A phenylalanine sat in a loop of the target, a DUF6794 domain-containing protein from Paenibacillus hunanensis, with side chains from two binder helices gathered around its ring. The binder was a 92-residue miniprotein. Every structure and every effect on binding here was computed by a model, and none was measured.

The target sequence: MEKEKIVIDSLNELIDYILEHDLDEATKEKLREMDNTIGLHFSLGMYIRNHYELSDQIRVPNLLLEFKISWIKDEVERSGGNYKDALDSYEFWYPILTLDDEISDHITKKIWKKVRTE

The starting binder: SIRGIARKYLETAERMLAEGKSKEDLKRLINIIIKDIDEEMKRVDPGDKAEIKAGRRLKRLLQQIYREAEENPKTSKKTLYEQLVDILRNMA

That phenylalanine was the target's F42. Together with I38 and H41 it formed the middle of the site, with N36 to one side and the acidic D100, D101 and E102 to the other. The binder laid its third helix across this surface, with support from its fourth.

## Mutant 1: E68K

E68K reversed a charge on the binder's third helix, where glutamate had hydrogen-bonded to target N36 and rested against N36 and I38. By the model, the mutant was far less likely to bind than the starting design. It could not be placed reliably on the target, so we could only infer that a long, positive side chain suited this spot poorly.

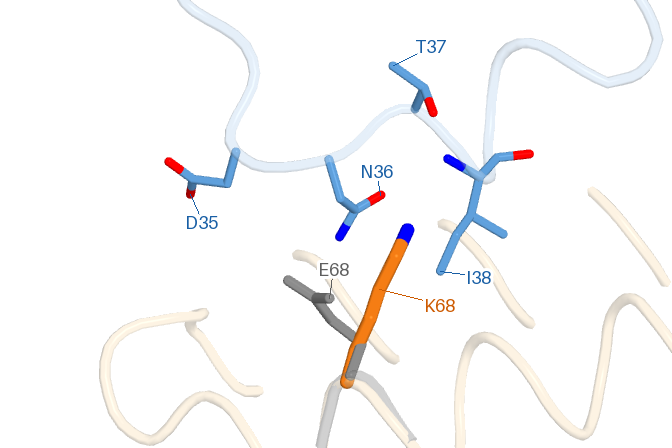
E68K laid onto the earlier design's pose, with the old side chain in gray, the new one in orange and target D35, N36, T37 and I38 in blue. The close-ups each come from a single predicted structure, whose polar contacts are dashed; the discussion ignores those that don't recur across predictions.

## Mutant 2: R60P

In the middle of the same helix, R60P replaced an arginine that formed a salt bridge with target E102. A much weaker binder was expected, and no dependable pose emerged. Proline cannot make that bridge and lacks the backbone hydrogen that a helix uses, so the edit probably disturbed both the contact and the helix.

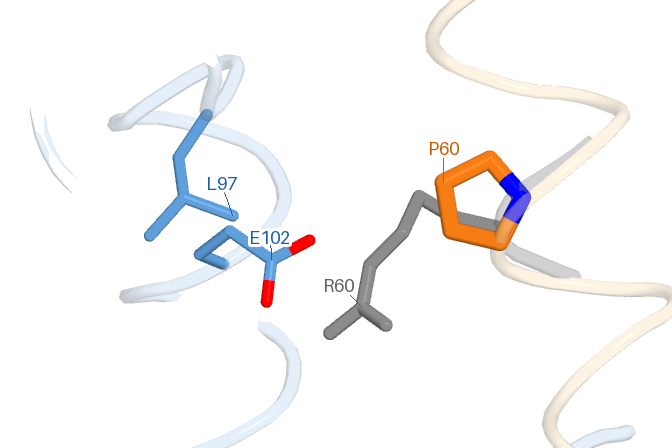
R60P with target L97 and E102.

## Mutant 3: E68D

E68D kept the charge but took one carbon out of the side chain that touched target N36 and I38. The model made this mutant far more likely to bind, and it became the current lead. Aspartate let go of I38 but held the hydrogen bond to N36. Elsewhere, binder Q64 gained a hydrogen bond to target D105, and binder N72 gained one to the backbone of target D35. The shorter acid may have let the helix settle closer.

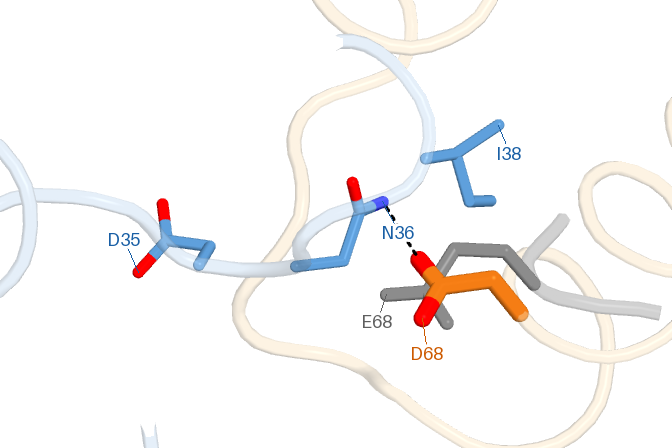
E68D with target D35, N36 and I38.

## Mutant 4: E71Y

With D68 carried forward, E71Y put an aromatic ring at the end of the third helix, where glutamate had paired with target R78. Predicted binding fell far below that of the current lead. The pose was too uncertain to read, but tyrosine has no negative charge to offer arginine, and losing the salt bridge was a plausible cause.

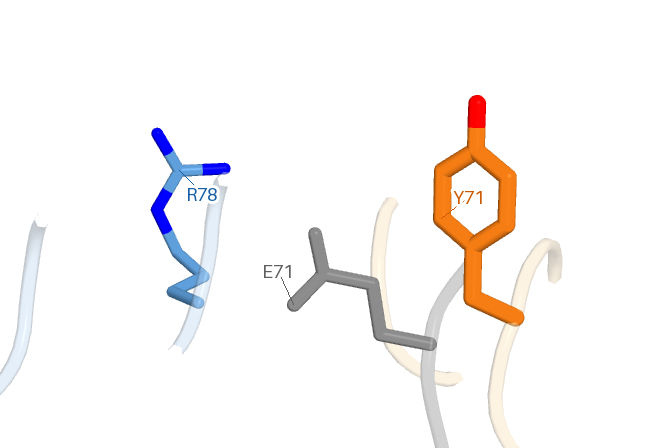
E71Y beside target R78.

## Mutant 5: Q83H

Over on the fourth helix, Q83H changed another of the binder's hydrogen-bonding partners for target N36. This mutant was expected to be a far weaker binder. Histidine still bonded to N36 and also touched target I38, while binder R60 pressed against target E102 and binder R57 lost its packing against target H41. Perhaps the rigid ring shifted how the helices sat. Keeping the hydrogen bond was evidently not enough.

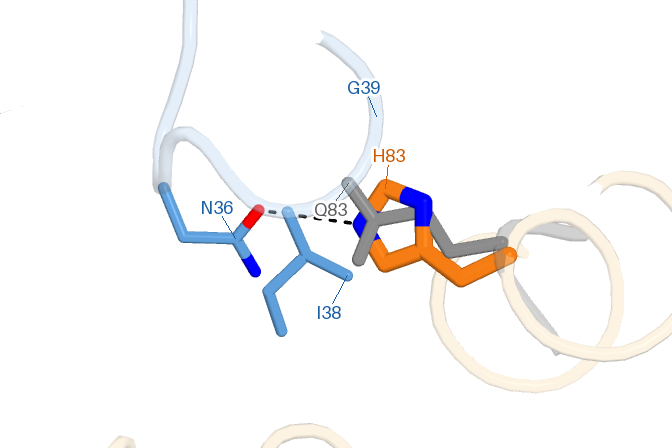
Q83H with target N36, I38 and G39.

## Mutant 6: L80F

L80F enlarged a fourth-helix leucine that only grazed target N36. Binding became much less likely, by the model, and the complex had no trustworthy arrangement. So faint a contact hardly explained the result, though leucine may have mattered for how the binder's own helices fitted together.

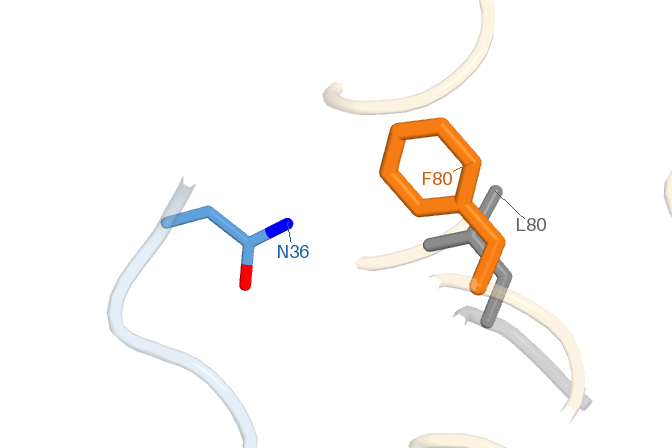
L80F near target N36.

## Mutant 7: K53L

Early in the third helix, K53L replaced a lysine that lay against target T98 and formed a salt bridge with D100. The prediction was for a weaker binder. Leucine preserved the T98 contact but lost the bridge, which suggested that positive charge was useful at this acidic edge of the site.

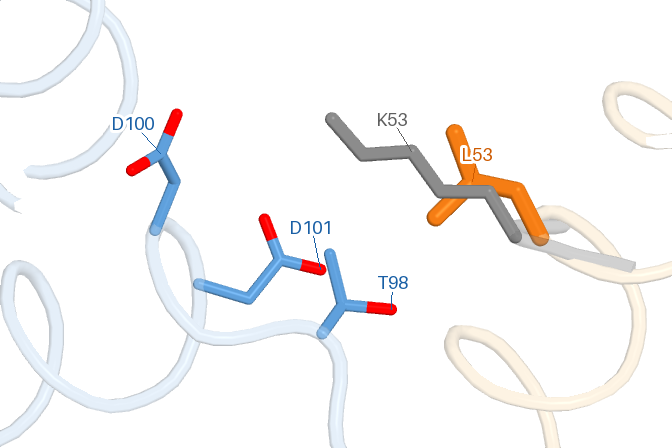
K53L with target T98, D100 and D101.

## Mutant 8: N90L

N90L swapped polar for hydrophobic near the end of the fourth helix, where asparagine leaned on target F42. By the model, the mutant was about as likely to bind as the current lead, and the edit was not kept. Leucine leaned on F42 as well, so this side of the ring appeared to accept either chemistry.

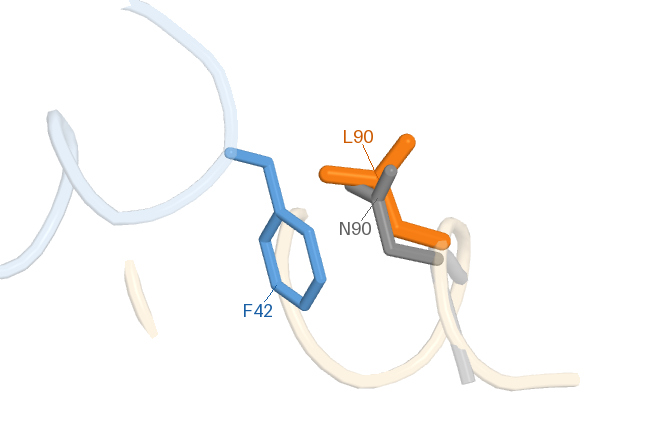
N90L beside target F42.

## Mutant 9: I87L

One turn earlier, I87L moved the branch of a side chain that lightly brushed target I38 and F42. This mutant came out less likely to bind in the model. Leucine made fuller contact with F42, and binder R60 settled against target E102, but the hydrogen bond from binder Q64 to target D105 disappeared. A closer local fit may have cost some alignment elsewhere.

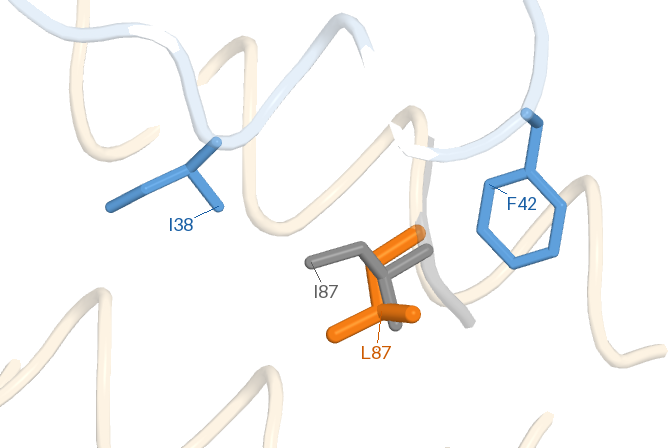
I87L with target I38 and F42.

## Mutant 10: D68Y

D68Y put a large, neutral ring in place of the aspartate that hydrogen-bonded to target N36. A far weaker binder was predicted. Tyrosine touched N36 without bonding to it, and the hydrogen bonds from binder Q64 and N72 were both lost. Binder K74 no longer sat near the like charge of target R116, but any relief was apparently outweighed. Added bulk and the missing acid probably unseated this end of the helix.

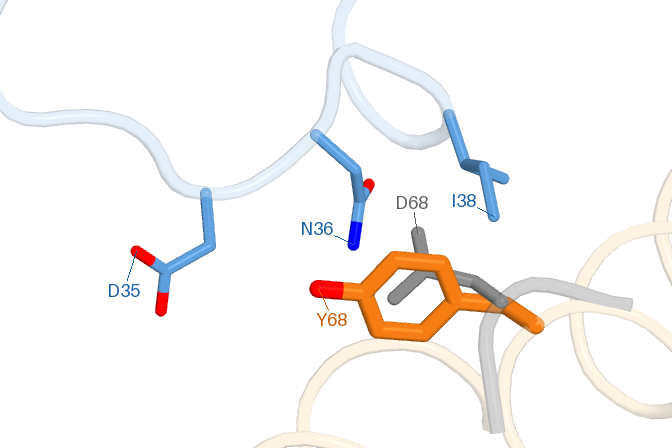
D68Y with target D35, N36 and I38.

## Mutant 11: L61M

At the center of the interface, L61M changed a third-helix leucine nestled against target H41 and F42. The model judged binding far less likely. Methionine touched the same residues, so the contacts did not explain the drop. One possibility was that compact, branched leucine filled the space better than a flexible chain could.

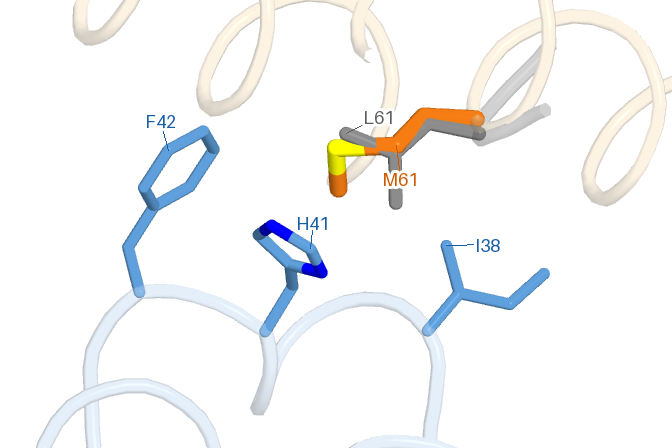
L61M with target I38, H41 and F42.

## Mutant 12: L80Q

L80Q brought a polar amide to the fourth helix, where leucine had just reached target N36. The mutant was expected to bind much more weakly. Glutamine made no lasting contact with the target, although binder T75 picked up a hydrogen bond to N36. As with phenylalanine at this position, disturbed packing within the binder was a reasonable guess.

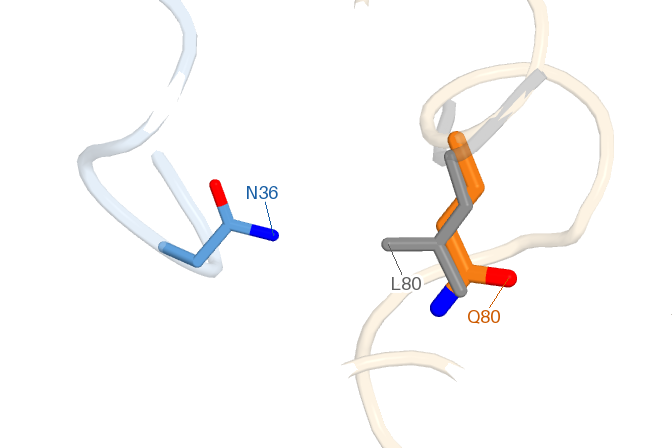
L80Q near target N36.

## Mutant 13: D68N

D68N removed the charge from the aspartate bonded to target N36 while keeping nearly the same shape. By the model, this mutant was far less likely to bind, and its position on the target was left unresolved. Shortness alone therefore seemed insufficient. Asparagine can hydrogen-bond too, but a carboxylate is the stronger acceptor and may have been the better partner for the amide of N36.

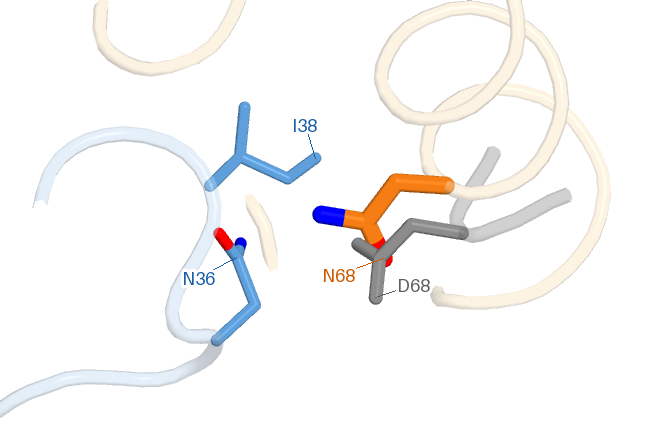
D68N with target N36 and I38.

## Mutant 14: L80M

L80M offered a hydrophobic side chain of similar size in place of the leucine that skimmed target N36. Once more a much weaker binder was expected, with no reliable pose. Aromatic, polar and flexible replacements had all fared badly, pointing to a structural need for leucine's particular shape that the target contacts did not reveal.

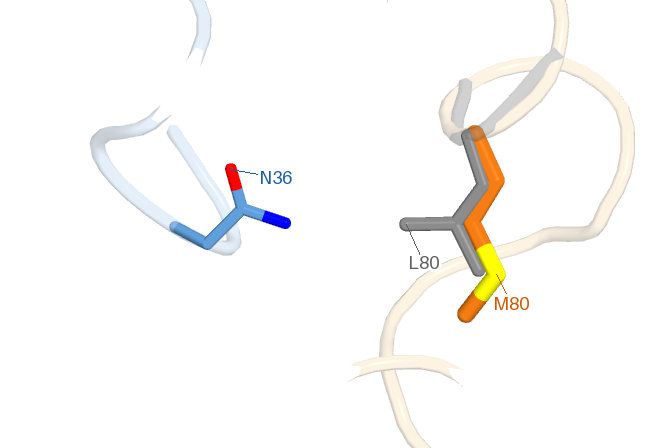
L80M near target N36.

## Mutant 15: D25E

On the binder's second helix, D25E lengthened an acid that had no sustained contact with the target. This mutant was expected to be a stronger binder, and it became the current lead. Glutamate made no steady contact either, so the interface offered no explanation. It generally favors helices more than aspartate does, and may have steadied the fold.

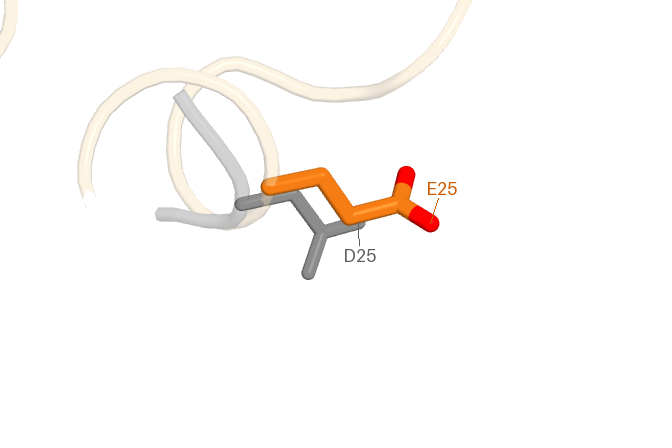
D25E, with no target residue close enough to be drawn.

## Mutant 16: D68T

With E25 now in place, D68T substituted a small, branched, neutral residue for the aspartate that hydrogen-bonded to target N36. The modelled likelihood of binding dropped steeply. Threonine scarcely reached N36 and I38, the hydrogen bonds from binder Q64 and N72 vanished, and binder R67 lost its salt bridge to target E75. The surrounding polar contacts again seemed to depend on a short acid here.

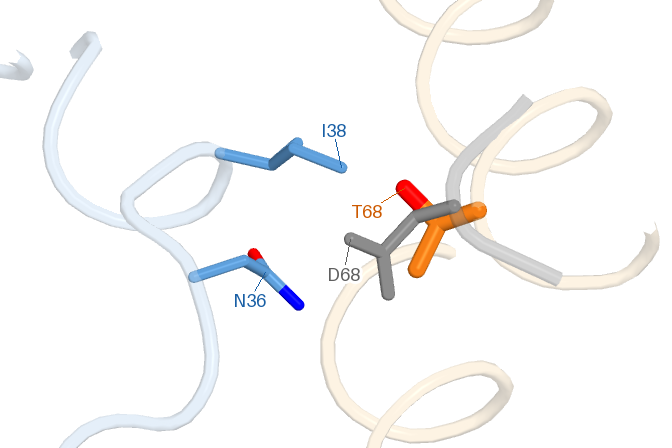
D68T with target N36 and I38.

## What the predictions favored

The best design carried E68D and D25E and was, by the model, far more likely to bind than the starting design.

Its sequence: SIRGIARKYLETAERMLAEGKSKEELKRLINIIIKDIDEEMKRVDPGDKAEIKAGRRLKRLLQQIYRDAEENPKTSKKTLYEQLVDILRNMA

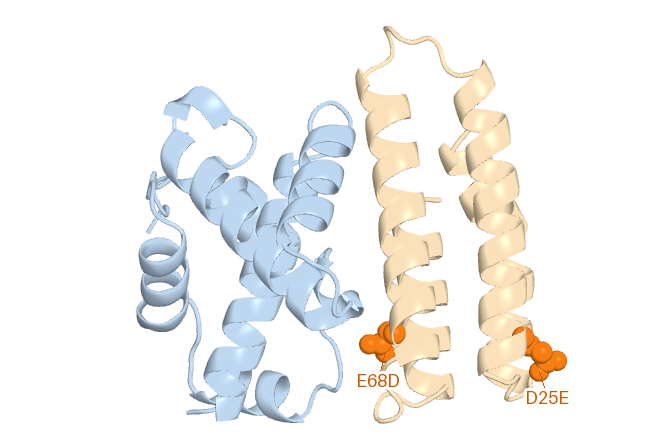
The whole final complex, with the target in pale blue, the binder in pale orange and the edited side chains E25 and D68 as orange spheres.

So what did this target want from a binder? The predictions favored a short acid at binder position 68, facing target N36, accompanied by hydrogen bonds from binder Q64 to target D105 and from binder N72 to the backbone of target D35. They also preferred glutamine to histidine at binder position 83, which shared N36 as a partner. In the middle of the site, they favored leucine at binder position 61 against target H41 and F42, and isoleucine at 87, while position 90 accepted asparagine or leucine.

Around that center, the favored design matched charges: binder K53, R57 and R60 met target D100, D101 and E102, and binder R67 and E71 met target E75 and R78. With little or no direct contact, binder L80 and E25 were also preferred, possibly for the sake of the fold. The predictions argued against proline in the contact helix, against trading salt bridges for uncharged bulk, and against neutral or positive residues at 68. They also cautioned against assuming that a mild swap, such as leucine to methionine, would be harmless.